# Tuning an antibody against an M15 family metallopeptidase

The surface this antibody covers lies mostly near the N terminus of an M15 family metallopeptidase from Oceanospirillales. It takes in an opening loop rich in hydrophobic residues, a short helix carrying arginines and leucines, one face of a second helix, and a few residues beyond.

Target sequence: MPYMFAGRSLLRMQGVHPILTQCATEALERSHYDMTIPWMGGCRTPEQQKEIFDRGASKADGVEKISNHQTGMALDIEPVGYNAKEPDRKYLASARNHFAQQMFNAFADMKARGNVPAGMSLHWGGLWGSTGWDKPHWELREQ

Starting antibody Fv: VH: EVQLQESGAELMKPGASVKISCKATGYTSTEFDVEWIKQRPGHSLEWIGEIDADYDEVYYNEKVKGKVTFTADASSNTAYMQLSSLTSEDSAVYYCARKDASNIYWGQGTTLTVSS VL: DIELTQSPATLSVTPGDSVSLSCRASQSVYFLLHWYQQKSHESPRLLIKYANKLASGIPSRFSGSGSGTDFTLSINSVETEDFGVYFCQQVNKSPFTFGGGTKLDIK

The predicted pose of the binder on its target:
Amino acid sequence: MPYMFAGRSLLRMQGVHPILTQCATEALERSHYDMTIPWMGGCRTPEQQKEIFDRGASKADGVEKISNHQTGMALDIEPVGYNAKEPDRKYLASARNHFAQQMFNAFADMKARGNVPAGMSLHWGGLWGSTGWDKPHWELREQ
Amino acid sequence: EVQLQESGAELMKPGASVKISCKATGYTSTEFDVEWIKQRPGHSLEWIGEIDADYDEVYYNEKVKGKVTFTADASSNTAYMQLSSLTSEDSAVYYCARKDASNIYWGQGTTLTVSS
Amino acid sequence: DIELTQSPATLSVTPGDSVSLSCRASQSVYFLLHWYQQKSHESPRLLIKYANKLASGIPSRFSGSGSGTDFTLSINSVETEDFGVYFCQQVNKSPFTFGGGTKLDIK
Repeated sequence: MPYMFAGRSLLRMQGVHPILTQCATEALERSHYDMTIPWMGGCRTPEQQKEIFDRGASKADGVEKISNHQTGMALDIEPVGYNAKEPDRKYLASARNHFAQQMFNAFADMKARGNVPAGMSLHWGGLWGSTGWDKPHWELREQ
Repeated sequence: EVQLQESGAELMKPGASVKISCKATGYTSTEFDVEWIKQRPGHSLEWIGEIDADYDEVYYNEKVKGKVTFTADASSNTAYMQLSSLTSEDSAVYYCARKDASNIYWGQGTTLTVSS
Repeated sequence: DIELTQSPATLSVTPGDSVSLSCRASQSVYFLLHWYQQKSHESPRLLIKYANKLASGIPSRFSGSGSGTDFTLSINSVETEDFGVYFCQQVNKSPFTFGGGTKLDIK
């Protein structure tokens, strides 16, 4: 059965670039795993971004260095259950990797339909560095 | 089988308060997120708001701020909506709704009648 | 708030007819639009999610199309069980408003 985002995720996606939300929704429809937008996973205020910076969870302070979450060009996406007290780490890894395949497939299909502006590209934090240090993170970039 | 069971119909006087419950059974999702929708006779559906019980966050339609309060009880898997200072404009059917997997499930509706 | 305008308000048809119901948004909601069916004395039921995706358990005679501000719900060969009211809802920006509904009546 194709999954859909819950109301909490829709609220969190407000202000996120429509190409990114469409890609995520189409990816979720294809996914074998249910997914959710974690708290503060969508658009962030400068104050919210500063809080994340102060915890060491981001390199952007929200003022001098702006996060892509502040501009609506980024979205965090996690498997449902990611925040359980005893999370199943093999399940989470499988779900994140599978969902990443669906995200890139959906984006490619959207490009083939003409729904993506020229020069716009999709990036996944799970491919950053040798370890993929920001696995929930997705962002759009423009040339 | 996913079911949302709302509390029974209410007949209330103007100025009173009422609390409507929405209990979920058969739910497979761990996300406790409930929407509330109002429908007056002969009118469309009106989104009242939503409670994200996992983070104790509430979101109200600005048109109902001060009228409505959402709460939830995780131990009983039940969400609540309280309406205060009732008027005849509050006479309606009130629905709760929750997503599970690929579908949105709705309660059977609670009819509230406020008679003067 | 984003306003959704549904037309026509009422549509009288004979079973077997094919119909199209319109929903127009006051500003773009992209693809973030659901359609619901509400039969007399029942709760709404999700028909179409995200403009054009058939919800689980819904007959294939229902389909959705459109994006941005203009959306259409189509019913091929209306059956007697299809009579009721149809609502669109946008889920782009809170409050997640509904249209005024289209009542599908038997002729």

All structures and outcomes here are computed predictions, with no binding measured. Antibody residues carry HC for heavy chain or LC for light chain, and unprefixed residues belong to the target. Numbering runs sequentially along each chain.

In the starting model, the acidic HC E31, HC D52 and HC D54 surround the target's R8. HC K99, HC I104, LC K49 and LC Y50 gather around M4, and the light chain's loops lie across both helices. Each step is compared with the baseline, the best design so far.

## 1. HC D54W and LC K49I/Y50L/V91L

Predicted binding is greatly reduced by HC D54W with LC K49I/Y50L/V91L. The variant cannot be placed reliably on the target, so only the old contacts offer clues. HC D54 forms a salt bridge with R8, LC K49 and LC Y50 hydrogen-bond to the backbone of P2 and F5 respectively, and LC V91 rests against L10. The hydrophobic replacements probably forfeit those polar links, though no single mutation can be blamed.

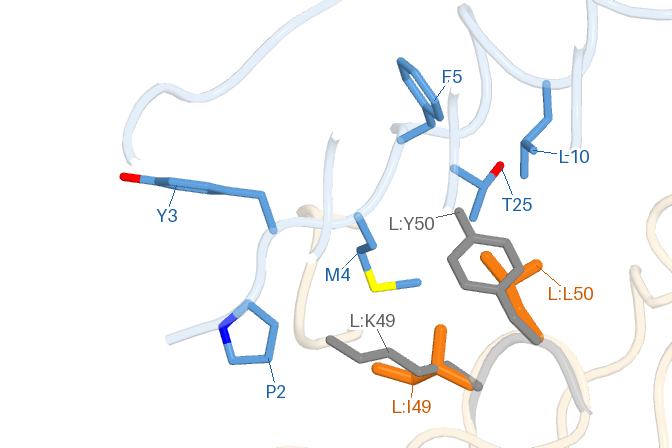
LC Y50L and LC K49I are overlaid on the earlier pose near P2, M4 and F5, with old side chains gray, new ones orange and target residues blue. Throughout, dashed lines are the polar contacts of just the one model drawn; the description keeps to bonds found in a majority of the models.

## 2. HC D54W and LC Y50Q

Pairing HC D54W with LC Y50Q also leaves predicted binding sharply reduced. Again, no dependable complex emerges. Tryptophan puts a bulky, neutral ring where an acid meets R8, while glutamine removes the ring lying against M4 and T25. Either could be costly, and the starting design remains the baseline.

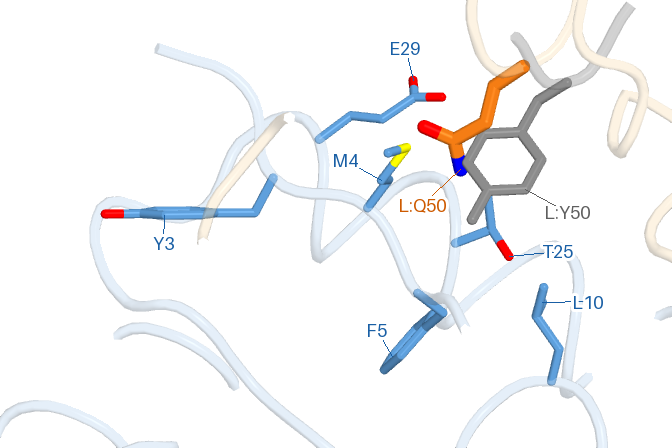
LC Y50Q is shown with the target's M4, F5, T25 and E29.

## 3. HC D52S and LC S94L

With HC D52S and LC S94L, predicted binding is heavily reduced. In the baseline, HC D52 forms salt bridges with R8 and R12, and LC S94 hydrogen-bonds to Q14. Serine lacks the charge for the first job and leucine the hydroxyl for the second. Both losses are plausible causes, but the new pose is too uncertain to inspect.

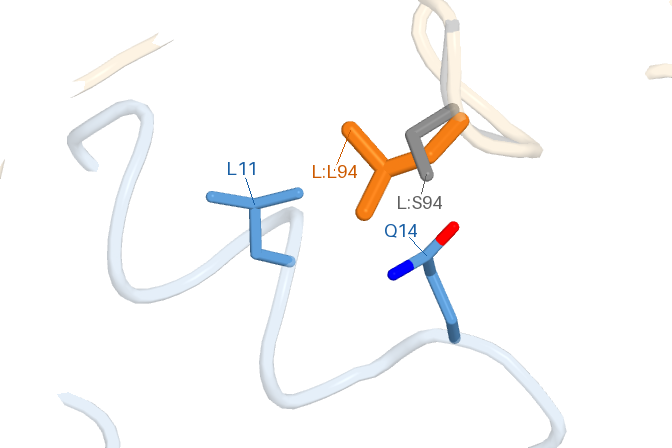
LC S94L is overlaid on the earlier pose beside L11 and Q14.

## 4. LC Y50F/S94G

LC Y50F/S94G leaves predicted binding essentially unchanged. LC F50 loses the hydrogen bond to F5 but stays against M4 and T25 and reaches L10. LC G94 still holds Q14 through its backbone, while some heavy-chain contacts with G7 and R8 slip away. Neither hydroxyl appears essential, but the mutations are not kept.

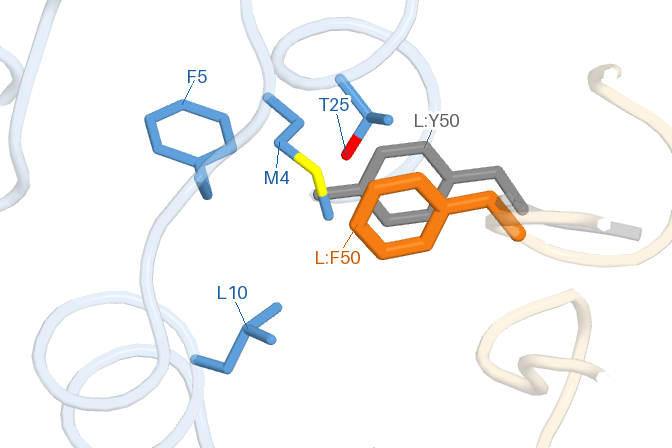
LC Y50F appears among M4, F5, L10 and T25.

## 5. HC E50S and LC Y30F

Predicted binding is about the same after HC E50S and LC Y30F. HC E50 contacts G7 and L11 and hydrogen-bonds to the R8 backbone, whereas the shorter serine only grazes L11. This acid makes no salt bridge, which may be why it can be spared. LC F30 meets P18 as the tyrosine does. The baseline stands.

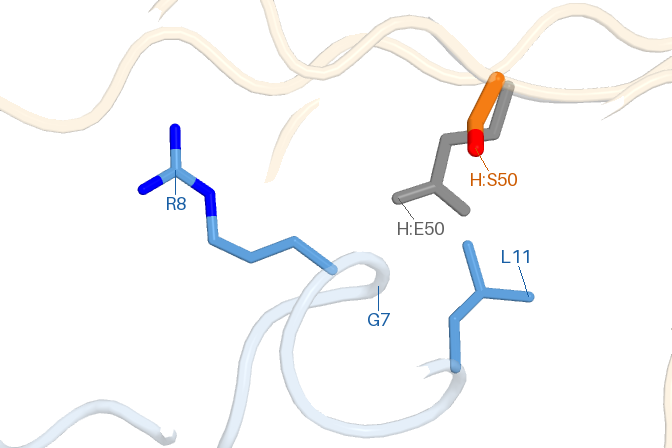
HC E50S is drawn beside G7, R8 and L11.

## 6. HC Y55F and LC F96W

HC Y55F with LC F96W improves predicted binding. The larger ring of LC W96 keeps L10 and L11 and extends to Q14. HC F55 leans on R8, giving up the tyrosine's contact with W39 and hydrogen bond to Y82. Hydrogen bonds from HC F32 to R8 and LC Y50 to F5 also disappear. Broader coverage of the short helix may outweigh these losses, although the mutations are not tested separately. Both enter the baseline.

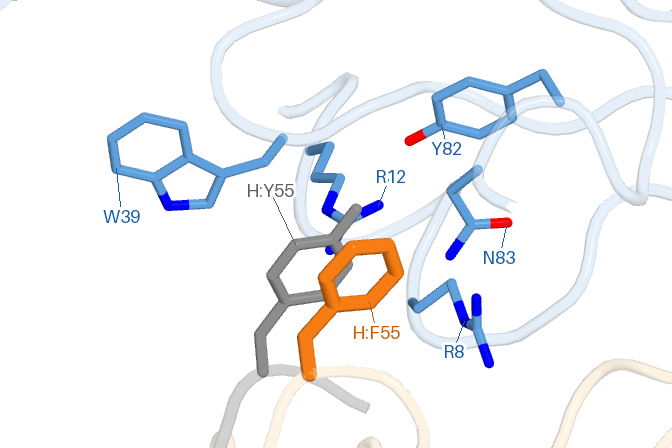
HC Y55F is shown near R8, R12, W39 and Y82.

## 7. LC K49L/V91Y

LC K49L/V91Y brings a large reduction in predicted binding. The contacts explain little: LC L49 still meets M4, LC Y91 still meets L10, and small gains and losses occur elsewhere. Tyrosine may be too bulky for the valine's place, or the framework lysine's charge may matter. The pair is dropped.

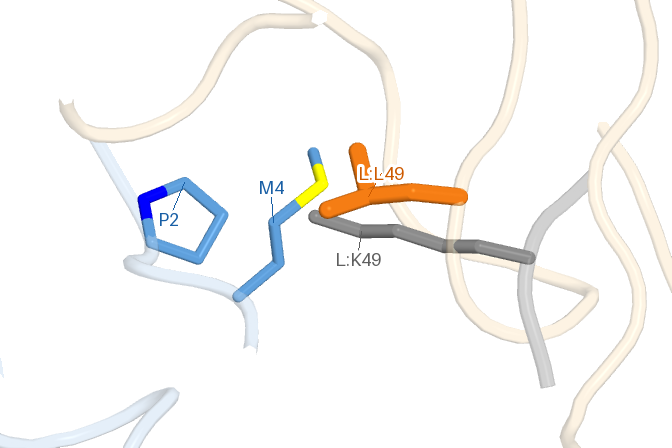
LC K49L sits next to P2 and M4.

## 8. HC S29G/F32M/D52Y/S102P

Under HC S29G/F32M/D52Y/S102P, predicted binding is severely reduced. No trustworthy arrangement of the complex results. In the baseline, HC S29 and HC F32 only brush the target, and HC S102 touches P2. Losing the salt bridges from HC D52 to R8 and R12 is a natural suspect, as in step 3, though glycine and proline could also reshape their loops.

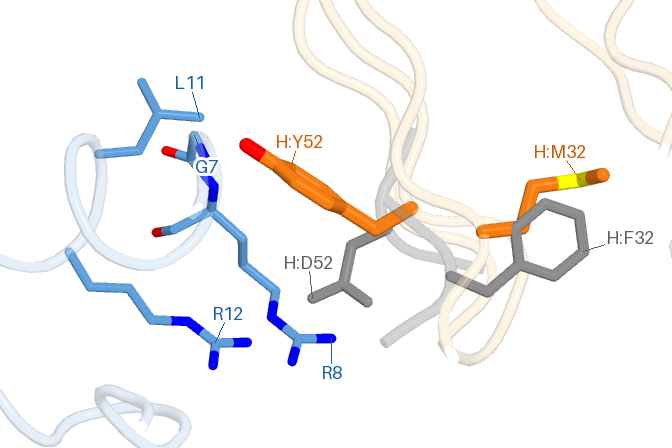
HC D52Y and HC F32M are drawn with G7, R8, L11 and R12.

## 9. HC D52E/A101N and LC Y30N/S94T

Predicted binding is improved by HC D52E/A101N with LC Y30N/S94T. The longer HC E52 keeps its charge and the salt bridge to R12, while HC D33 takes over its bridge to R8. LC T94 preserves the hydrogen bonds to Q14 and, with an extra methyl group, also nestles against it. HC N101 loses M1 but retains Y3 and the backbone hydrogen bond with M4, and LC N30 still touches P18.

The rearranged charges or the closer fit at Q14 could account for the gain. All four mutations carry forward.

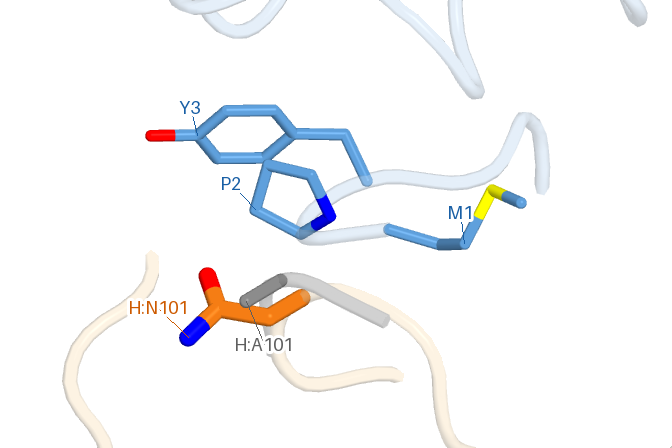
HC A101N is shown alongside M1, P2 and Y3.

## 10. HC D100H and LC F31Y

Adding HC D100H and LC F31Y gives improved predicted binding. LC F31 already lies across T21, Q22 and T25. Tyrosine preserves that fit and adds hydrogen bonds to the backbone of T21 and Q22 and the side chains of T21 and T25, so its hydroxyl seems well suited to this polar helix face. HC position 100 has no stable target contact before or after, though an indirect contribution is possible. Both mutations join the baseline.

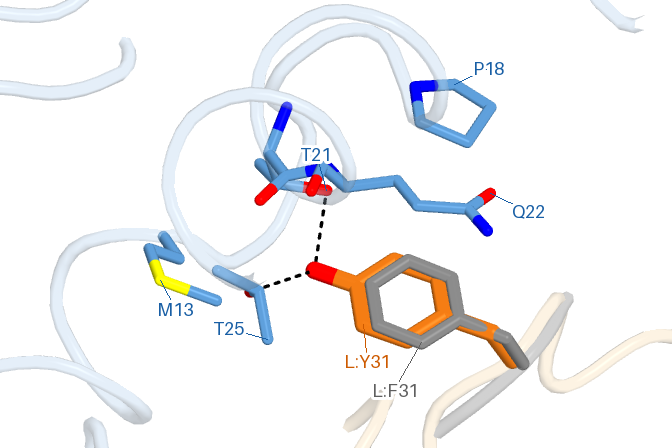
LC F31Y appears with P18, T21, Q22 and T25.

## 11. HC E35T and LC N30V

HC E35T with LC N30V reduces predicted binding. The direct changes are small: HC T35 loses a glancing contact with G7, and LC V30 stays on P18. Elsewhere, LC Y31 loses its hydrogen bond to T25 and HC S102 parts from Y3, suggesting that the cost comes through shifts in other residues. Neither mutation is retained.

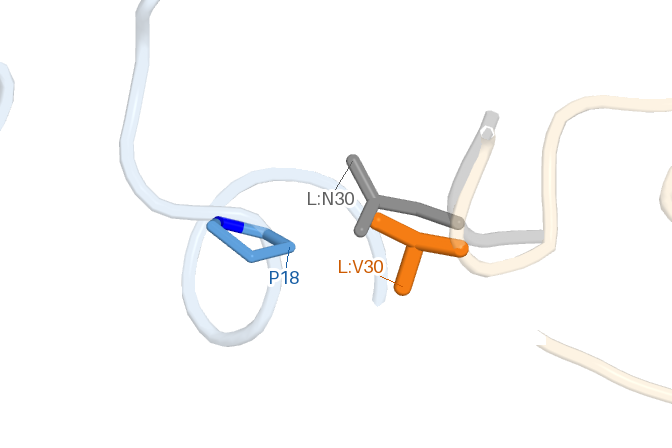
LC N30V is drawn beside P18.

## 12. HC E31N and LC Y31E

Predicted binding is reduced when HC E31N accompanies LC Y31E. Neutral HC N31 still touches R8 and hydrogen-bonds to T36, but loses the R8 salt bridge and the V80 contact. LC E31 keeps only a contact with Q22, shedding the tyrosine's hydrogen bonds. Both mutations probably contribute, and the baseline holds.

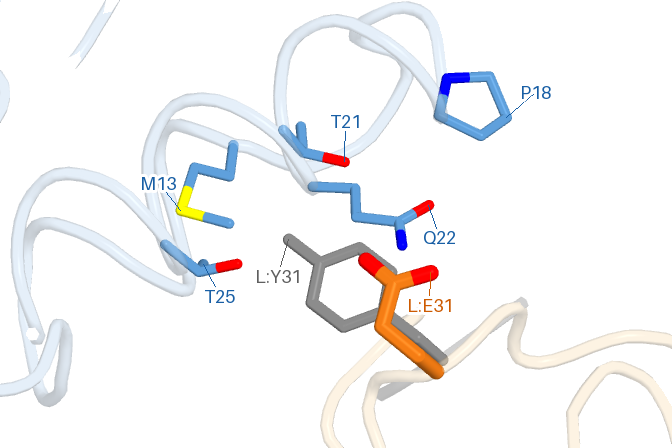
LC Y31E is shown with T21, Q22 and T25.

## 13. HC D56G and LC K53R

After HC D56G and LC K53R, predicted binding is effectively unchanged. HC position 56 makes no lasting contact in either form. LC R53 adds a salt bridge to E29, which the baseline lysine simply touches. The benefit may be offset by the cost of drawing charges out of water, or by the glycine's flexibility. The pair is left behind.

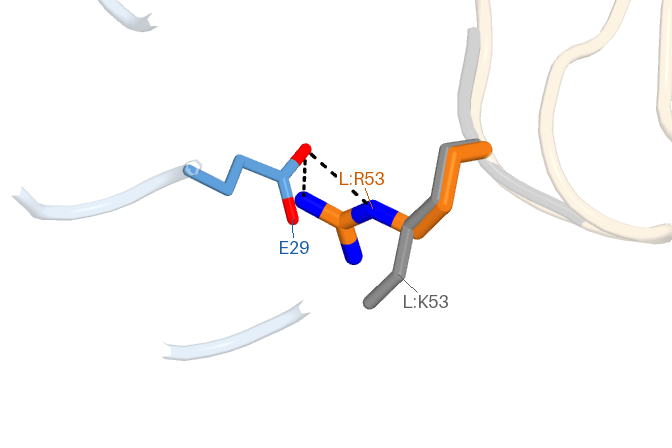
LC K53R is pictured with E29.

## 14. HC E52Y/K99F

HC E52Y/K99F greatly reduces predicted binding. The variant's placement is unreliable, but the old residues' roles are clear. HC E52 pairs with R12, while HC K99 pairs with D34, hydrogen-bonds to the M4 backbone and lies against M4 and A6. Neutral aromatic rings cannot replace either salt bridge, a likely reason for the drop.

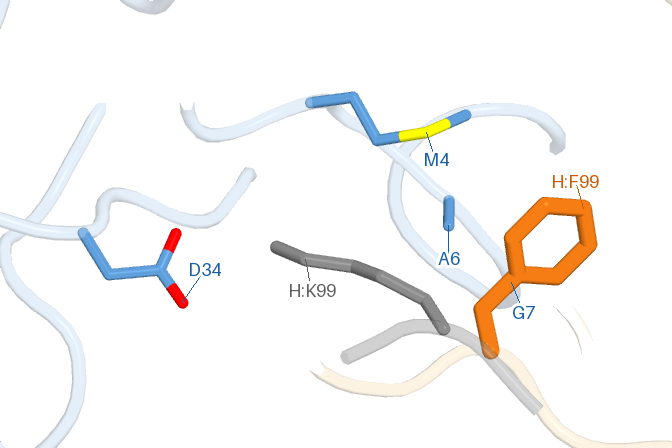
HC K99F is drawn among M4, A6, G7 and D34.

## 15. HC S102K and LC Y50N

Predicted binding stays roughly level with HC S102K and LC Y50N. The long HC K102 reaches M1 and hydrogen-bonds to its backbone. LC N50 exchanges M4, F5 and T25 for a hydrogen bond to E29. Other residues gain contacts with P2 and lose some with Y3, M4 and V80, so the effects may cancel. The baseline stays as it is.

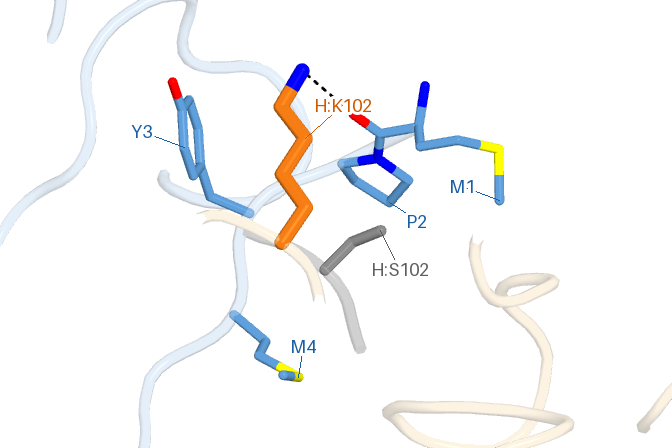
HC S102K appears beside M1, P2, Y3 and M4.

## What this target wants from a binder

The best design comes from step 10, and its predicted binding is greatly improved over the start. It carries HC D52E/Y55F/D100H/A101N and LC Y30N/F31Y/S94T/F96W.

Final antibody Fv: VH: EVQLQESGAELMKPGASVKISCKATGYTSTEFDVEWIKQRPGHSLEWIGEIEADFDEVYYNEKVKGKVTFTADASSNTAYMQLSSLTSEDSAVYYCARKHNSNIYWGQGTTLTVSS VL: DIELTQSPATLSVTPGDSVSLSCRASQSVNYLLHWYQQKSHESPRLLIKYANKLASGIPSRFSGSGSGTDFTLSINSVETEDFGVYFCQQVNKTPWTFGGGTKLDIK

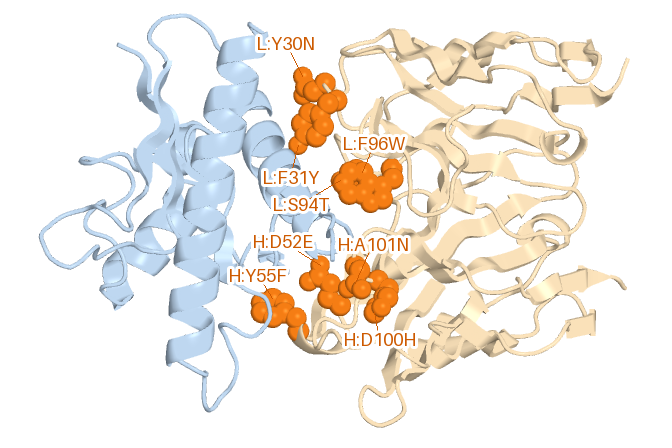
The final complex has the target in pale blue and the antibody in pale orange, with side chains that differ from the start as orange spheres.

The predictions favor acids around R8 and R12, supplied by HC positions 31, 33, 52 and 54. Along the opening loop, they favor keeping HC K99 against M4 and D34, with the backbone of HC position 101 bonded to M4. LC position 50 accepts phenylalanine or asparagine in the combinations tried, which casts suspicion on HC D54W in the first two steps.

Across the helices, the favored side chains combine close packing with hydrogen bonding: tyrosine at LC 31 for T21, Q22 and T25, threonine at LC 94 for Q14, and tryptophan at LC 96 for L10, L11 and Q14.

Because mutations always come in groups here, advice on single positions is an inference. Still, the predictions argue against removing the acid at HC 52, putting bulky rings at HC 54, HC 99 or LC 91, making LC 49 hydrophobic, or trading the ring at LC 31 for an acid.